A binder for this site on a DUF1330 domain-containing protein from Pseudomonadota faces a mixed chemical problem. Helices present glutamines, glutamates and arginine, while the neighbouring strands and loops add aliphatic side chains and more positive charge. Covering such a surface means burying nonpolar atoms without stranding polar groups that were content in water.

Target sequence: MKGYWIILGSAVTDTEAQQEYGRLWGPIAEQYGAKLKVLDPAALVESHTSTRALAVEFDSYAQAKACYADPAYAEAKAMALRAYRREVLIIEGDLG

Starting nanobody (VHH): EVQLVESGGGLVQPGGSLRLSCAASGFTFEYYGMSWVRQAPGKGLEWIGVIYFDLSIHYNPSLKSLVTISRDNSKNTLYLQMNSLRAEDTATYYCARDLLYKSGTGRITSGIWGQGTTVTVSS

In silico complex, binder last:
């Protein structure tokens, strides 16, 4: 069973923070085999605050949770939270 | 070894269009943010924009009407589409991974860079 981060996000308001997130994310994604699953642009049907939705796929639910809890991700998370507002849930499943 | 190789540069007339490519190898392309930067002869570096792993894009406001950045993760390739080119767009164009741009100062730091491809806009 795969694990997923489902992320609903606002527009970016701090582009420097988003740049730093990207720099920190690359090695973390390689470590955990985390892959962006491209969603239909229309997948976010309605939201009061978010303009986009992302799915990040991991080999397992345990790996999805472990990546989020990793101290290395804590630094990246801080940059993401400066860059935009987001809601993150971690689920188990096989989204294809 | 991480490599970035730009191509598609050349001579173009004012008002013309070009599409530049950046072929990436030696790393998992889809995980990284990718940027375009240019340097006109005798000038400093000018940041063009960035596309992130989540496909969101940010442009230099001065160039936003001129350029479109895209990527194709299945081909490990970053693109820069340029339209309505002017003589002042003559420059060497570089792609970069993990580049940092400070909008307040215009400073560009860090990054793994390609060799560049030269665009000449001349009548």
């Amino acid at each position: 069973m795969k694990g997923y981060w489902i992320i609903l996000g606002s527009a970016v308001t701090d582009t420097e923070a988003q740049q730093e997130y990207g720099r920190l994310w690359g090695p973390i994604a390689e470590q955990y085999g985390a892959k962006l699953k491209v969603l239909d642009p229309a997948a976010l049907v309605e939201s009061h605050t978010s303009t986009r939705a992302l799915a990040v796929e991991f080999d397992s639910y345990a790996q999805a949770k472990a990546c989020y809890a990793d101290p290395a991700y804590a630094e990246a998370k801080a940059m993401a939270l400066r860059a935009y507002r987001r809601e993150v849930l971690i689920i188990e499943g096989d989204l294809g | 070894e991480v490599q970035l190789v730009e191509s598609g540069g050349g001579l173009v007339q004012p008002g013309g269009s070009l599409r530049l490519s950046c072929a990436a190898s030696g790393f998992t392309f889809e995980y990284y943010g990718m940027s375009w930067v240019r340097q006109a002869p005798g000038k400093g570096l000018e940041w063009i924009g960035v596309i992130y792993f989540d496909l969101s894009i940010h442009y230099n406001p001065s160039l936003k009407s001129l350029v479109t950045i895209s990527r194709d993760n299945s081909k490990n390739t970053l693109y820069l589409q340029m339209n309505s080119l002017r003589a002042e767009d003559t420059a060497t164009y570089y792609c970069a991974r993990d580049l940092l741009y400070k909008s307040g100062t215009g400073r560009i730091t860090s990054g793994i860079w390609g060799q560049g491809t030269t665009v000449t806009v001349s009548s």

All structures and outcomes here were computed, and none was measured in an experiment. Numbering is sequential along each chain rather than by an antibody scheme. Mutations are always in the binder, and each mutant was compared with the reference, meaning the best design up to that point.

## Mutant 1

Y31L + Y32A + H58L ranked about level with the starting design, which remained the reference. In CDR1, Y31 had lain against target A29, E30, A34 and K35 and hydrogen-bonded to the A34 backbone, while Y32 had covered target G26 and P27. L31 reached only G26, A32 had no stable partner, and L58 in CDR2 merely grazed the histidine's former partners, target V12 and T15. The pose shifted, and new hydrogen bonds to target Q18 and T15 may have offset the losses.

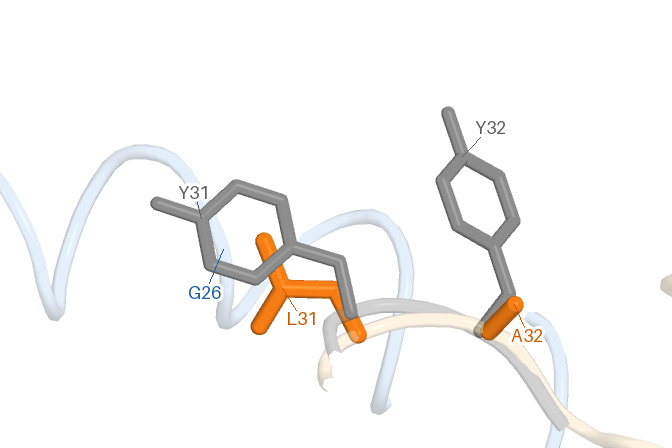
Y31L + Y32A near target G26, with the old binder overlaid on the new pose, old side chains in gray, new ones in orange and target residues in blue. Here and below, any dashes link polar atoms that lie close in one sampled model; a bond that most other predictions lack is treated as absent in the text.

## Mutant 2

Y32T + S103R ranked lower. Threonine replaced the ring resting on target G26 and P27, and arginine replaced a CDR3 serine that had only brushed target E16. The complex could not be modelled with confidence, so the contacts cannot say which mutation mattered.

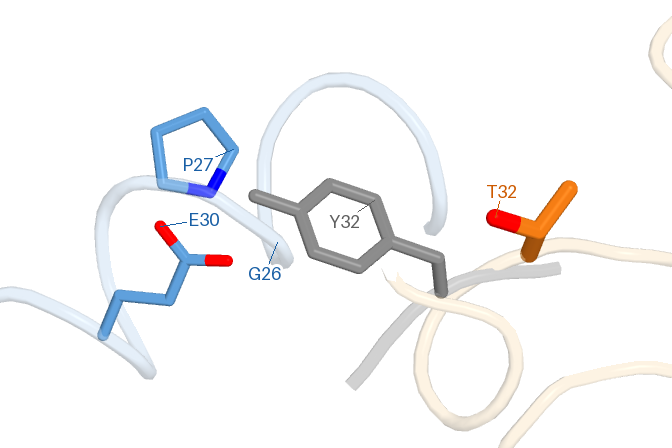
Y32T beside target G26, P27 and E30.

## Mutant 3

With D98W + L100D, the design ranked far lower. Both CDR3 residues had leaned on target R23, and L100 also on target Q19. No reliable pose emerged. Either a bulky indole in place of an acid near arginine, or a carboxylate in place of a packing leucine, could have been responsible.

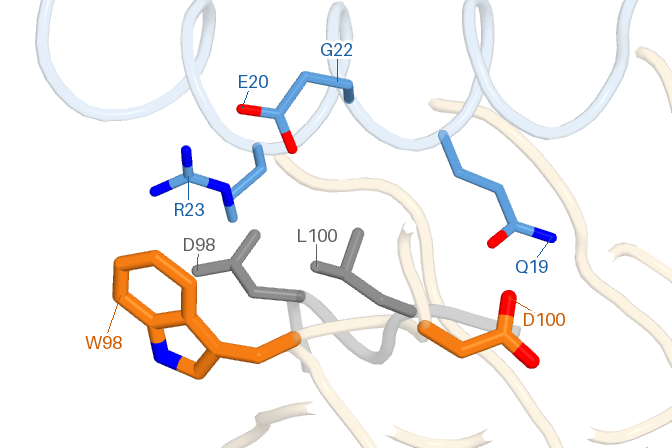
D98W + L100D with target Q19, E20, G22 and R23.

## Mutant 4

Y31R alone ranked far lower. The tyrosine's seat on target A29, E30, A34 and K35 gave way to an uncertain pose. Since leucine had been tolerated in mutant 1, the trouble may have been less the missing ring than the long, positive side chain placed near target K35.

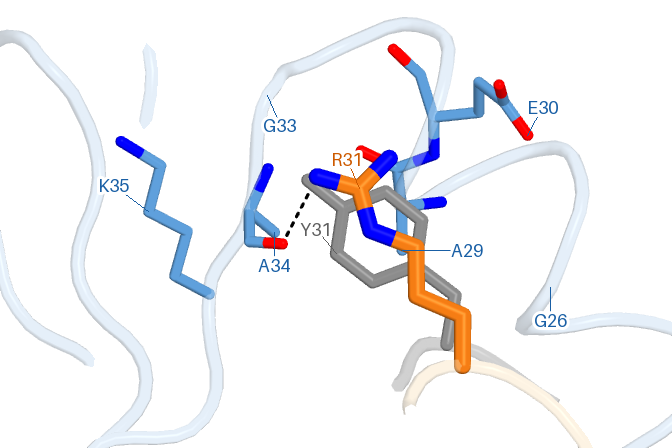
Y31R among target A29, E30, A34 and K35.

## Mutant 5

H58V left the ranking essentially unchanged and was not kept. Valine held the histidine's contact with target T15 but lost target V12, while binder L55 picked up target L36. In this background, position 58 apparently had no strong need for an imidazole.

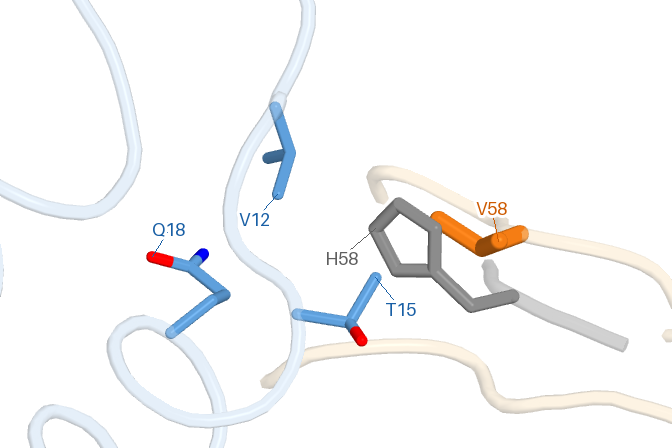
H58V next to target V12, T15 and Q18.

## Mutant 6

The CDR3 mutation Y101L ranked lower. Y101 had hydrogen-bonded to target Q19 through its backbone, which leucine could in principle also do, yet the mutant had no dependable pose. The contacts do not explain this, although the ring may help shape the loop.

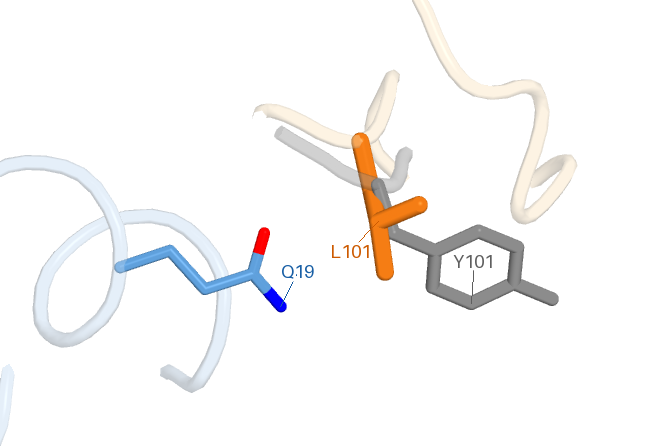
Y101L and target Q19.

## Mutant 7

Y52F + S110P ranked far higher and became the reference. In CDR2, F52 kept the ring against target Q18 and Q19 but gave up the tyrosine's hydrogen bond to the target T15 backbone. Position 110 in CDR3 made no lasting target contact before or after. The hydroxyl may have cost more to desolvate than its bond repaid, or proline may have stiffened CDR3, but neither mutation was tested alone.

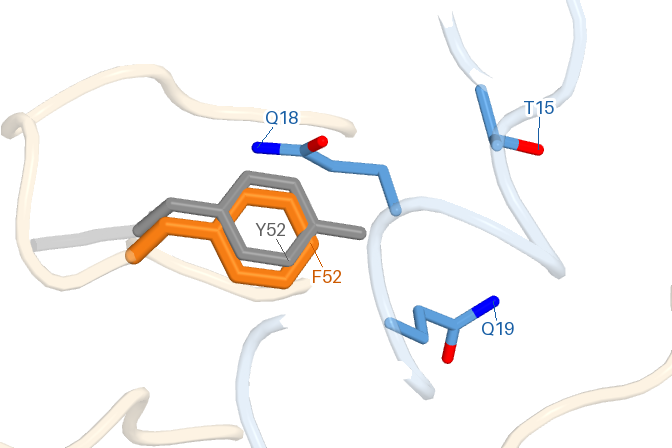
Y52F against target T15, Q18 and Q19.

## Mutant 8

Y31H + F52G + K102S came out lower than the new reference. H31 still touched target A29 and E30 and hydrogen-bonded to the A34 backbone. G52, however, left nothing to lie on target Q18 and Q19, and S102 hardly reached target E16, where the lysine had rested. Binder S103 also lost a backbone hydrogen bond to E16. The missing ring is a plausible cause, though not an isolated one.

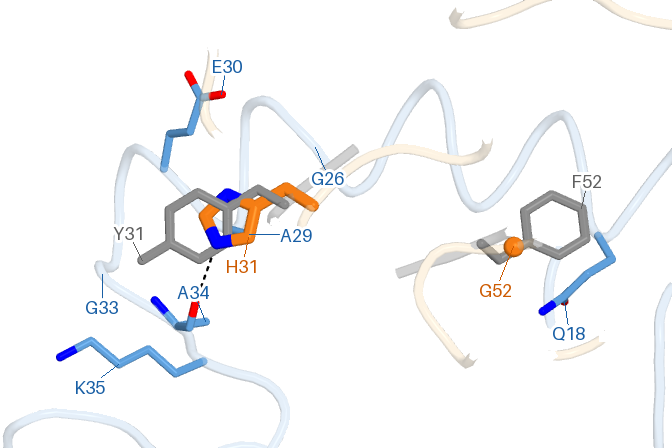
Y31H + F52G with target Q18, A29, E30 and A34.

## Mutant 9

K102G ranked higher and was carried forward. Removing this CDR3 side chain nearly abolished its contact with target E16, while binder F53 gained contacts with target K35 and V56. A lysine beside a glutamate looks attractive, but this pair had formed no salt bridge. Trimming it perhaps let CDR2 settle more closely.

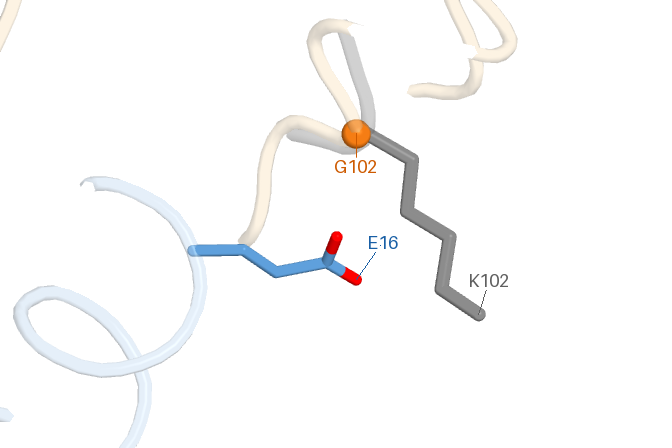
K102G beside target E16.

## Mutant 10

F53W + S56D + G102S ranked higher, and all three mutations entered the reference. W53 kept the phenylalanine's contacts with target W25, L36 and V56, though not K35, placing a larger ring on that hydrophobic patch. Binder S56 had only skimmed target Q18 and R52, whereas D56 hydrogen-bonded to the first and formed a salt bridge with the second.

S102 added a hydrogen bond to target E16, and binder H58 traded its contact with target V12 for a hydrogen bond to Q18. Each mutation made chemical sense, but this comparison cannot divide the credit.

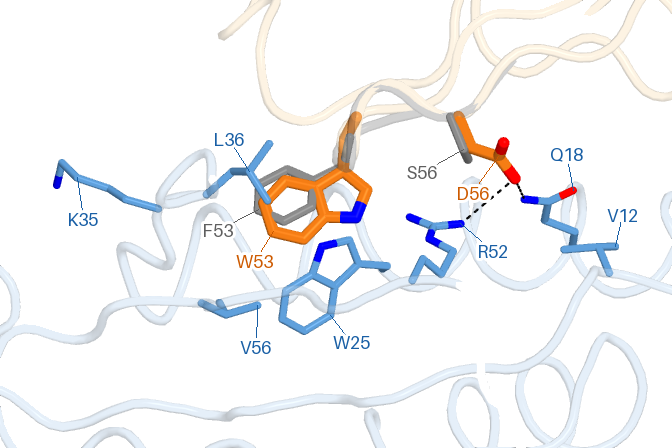
F53W + S56D with target Q18, W25, L36, R52 and V56.

## Mutant 11

W53F + L100R ranked far lower. F53 lay on target Y21 and W25 and no longer reached L36 or V56. R100 exchanged leucine's packing on target Q19 for a salt bridge with target E20, but brought its charge close to target R23. Binder D56 and H58 also lost their hydrogen bonds to target Q18. A new salt bridge evidently need not outweigh nearby repulsion and lost contacts.

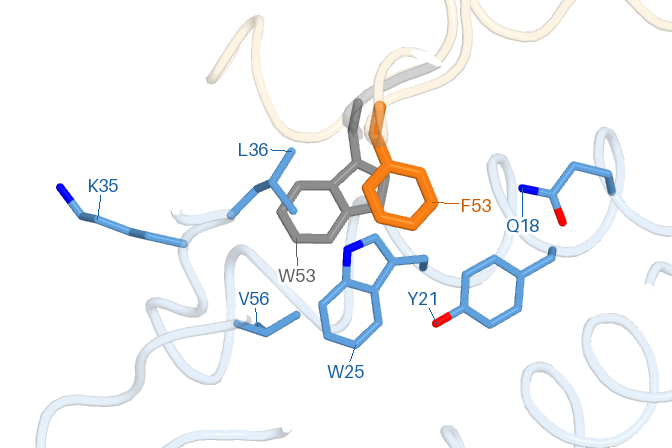
W53F near target Y21, W25, L36 and V56.

## Mutant 12

The pair W53F + L99I ranked lower. Position 99 in CDR3 scarcely met target Q19 with either side chain. F53 again gave up target L36 and V56 for Y21, binder L55 came off L36, and binder Y31 lost its hydrogen bond to target A34. Given how little changed at 99, the smaller ring is the likelier cause, which would suggest that R100 added its own penalty in mutant 11.

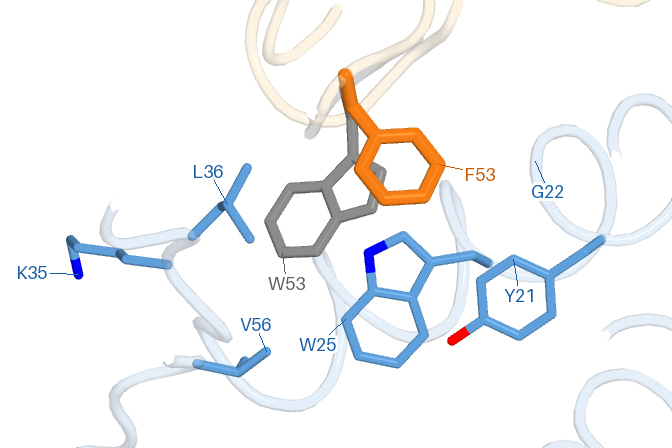
W53F with target Y21, G22, W25, L36 and V56.

## Mutant 13

Y31H + F52G + D56E ranked far lower. H31 preserved the hydrogen bond to target A34, but G52 vacated target Q18 and Q19. E56 kept the salt bridge to target R52 without the aspartate's hydrogen bond to Q18. Binder T28 and H58 lost hydrogen bonds as well, to target E30 and Q18 respectively, so several losses may have added up.

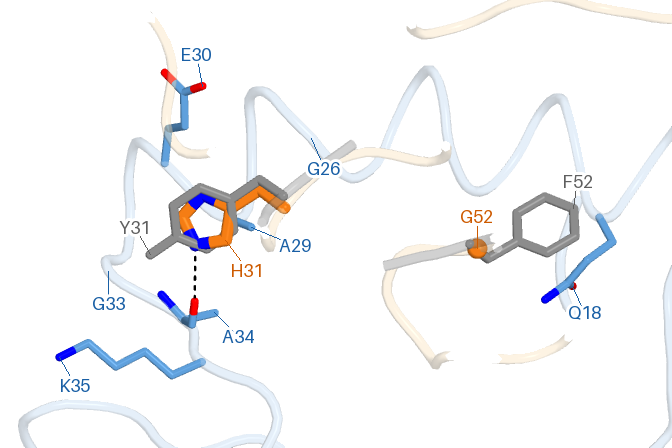
Y31H + F52G alongside target Q18, A29, E30 and A34.

## Mutant 14

Combining F52G + W53F + D56E in CDR2 gave a far lower ranking. G52 had no stable contact, and F53 sat on target Y21, G22 and W25, away from L36 and V56. E56 still paired with target R52 but again missed Q18, suggesting that the shorter aspartate is better placed to serve both partners.

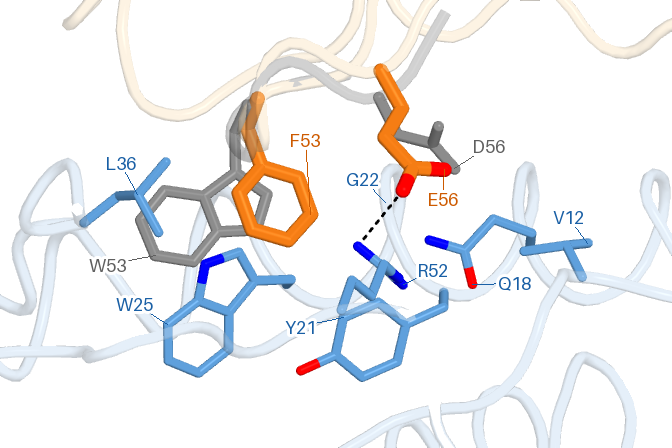
W53F + D56E with target Q18, Y21, W25, L36 and R52.

## Mutant 15

F52S + D54Y + S102T ranked lower. S52 made only glancing contact with target Q18. Y54 surrendered the aspartate's salt bridge to target R52, but stayed on target L54, reached L36 and hydrogen-bonded to Q18. T102 retained the bond to target E16. The new tyrosine contacts may have partly made up for the lost ring and charge pair.

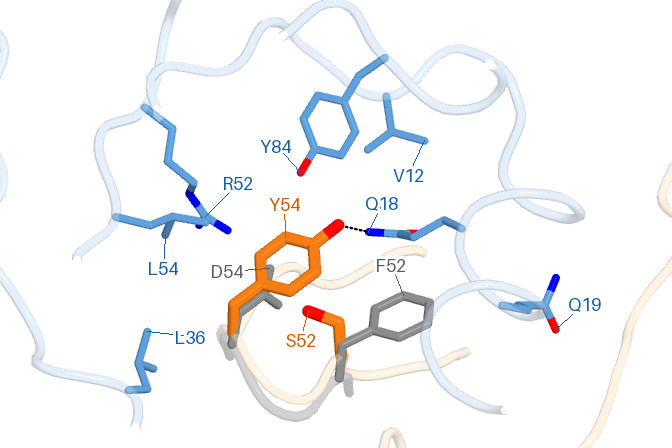
F52S + D54Y among target Q18, Q19, L36, R52 and L54.

## Mutant 16

Y101D + S102F ranked far lower. D101 lost the backbone hydrogen bond to target Q19, and F102 lay against target T15 and Q19 instead of bonding to E16. Extra nonpolar contact seemingly could not replace these polar anchors in CDR3.

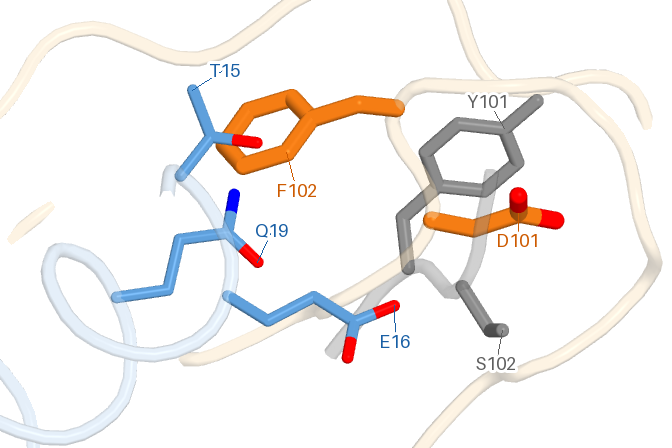
Y101D + S102F near target T15, E16 and Q19, with the old binder overlaid on the new pose.

## Mutant 17

G104S made no real difference to the ranking, so glycine stayed. This CDR3 position went from having no consistent partner to just brushing target E16, as might be expected at the rim of an interface.

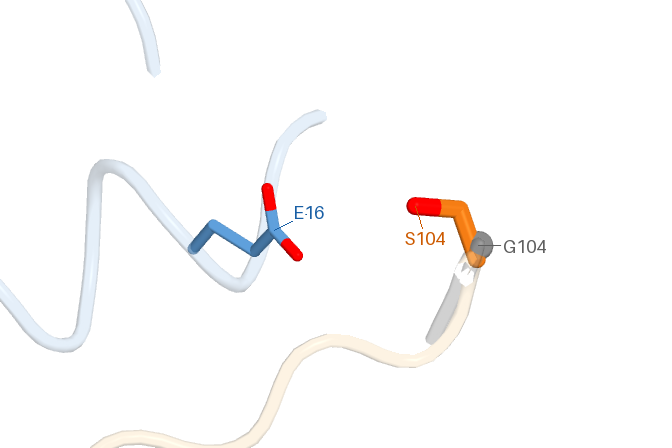
G104S and target E16.

## Mutant 18

F52G + W53F ranked far lower. Position 52 lost its packing on target Q18 and Q19, and F53 moved from target L36 and V56 toward Y21 and G22. Although unmutated, binder L55 lost target L36, and binder D56 and H58 lost their bonds to Q18. The two rings therefore seem to position the rest of CDR2, and a drop like that of mutant 14 did not require D56E.

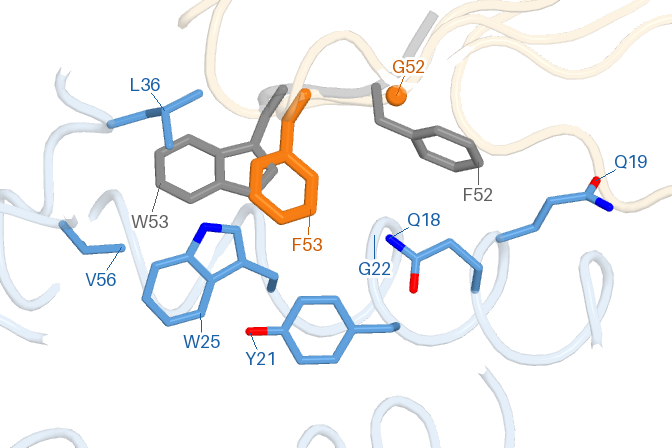
F52G + W53F with target Q18, Q19, W25, L36 and V56.

## Mutant 19

With L100F + Y101N + S102T, the ranking was far lower. The backbone hydrogen bond to target Q19 passed to F100, while N101 only skirted target E16 and Q19. T102 lost hold of the target, although it had bonded to E16 in mutant 15. That points to a loop rearranged by the neighbouring mutations more than to threonine itself.

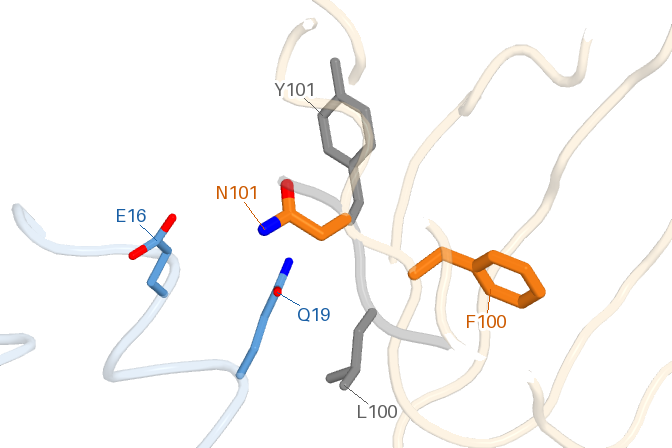
L100F + Y101N near target E16 and Q19, with the old binder overlaid on the new pose.

## The highest-ranked design

Mutant 10 was the best of the series, ranking far higher than the start, with a confidently predicted interface. It carried Y52F + F53W + S56D + K102S + S110P.

Final sequence: EVQLVESGGGLVQPGGSLRLSCAASGFTFEYYGMSWVRQAPGKGLEWIGVIFWDLDIHYNPSLKSLVTISRDNSKNTLYLQMNSLRAEDTATYYCARDLLYSSGTGRITPGIWGQGTTVTVSS

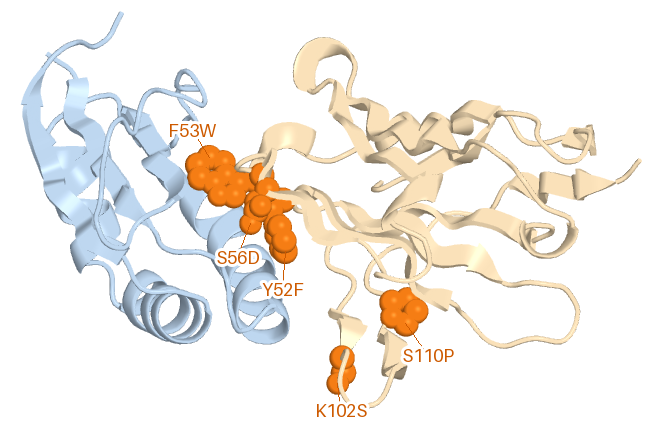
The whole final complex, with the target in pale blue, the binder in pale orange and side chains that differ from the start as orange spheres.

## What this target wants

The predictions favor an aromatic core in CDR2, with binder F52 across target Q18 and Q19, binder W53 on target W25, L36 and V56, and binder L55 also on L36. Beside it they favor short acids, with binder D54 and D56 both pairing with target R52, and D56 joining H58 in hydrogen bonding to target Q18. Most of these preferences were inferred from combined mutations, and P110 cannot be separated from the gain that came with F52.

On the flanks, the favored design laid binder Y31 and Y32 over the target stretch from G26 to A34, and binder D98 and L100 against target R23 and Q19. The predictions also favor tyrosine at 101, whose backbone bonded to Q19, and a small residue such as glycine or serine at 102, next to target E16. Binder positions 58 and 104 tolerated the single substitutions tried.

For predicted binding, the clearest things to avoid are arginine at 31 and replacement of Y101. The combined mutants also argue against removing the ring at 52, shrinking it at 53, putting a charge at 100, or adding bulky aromatics at 98 or 102.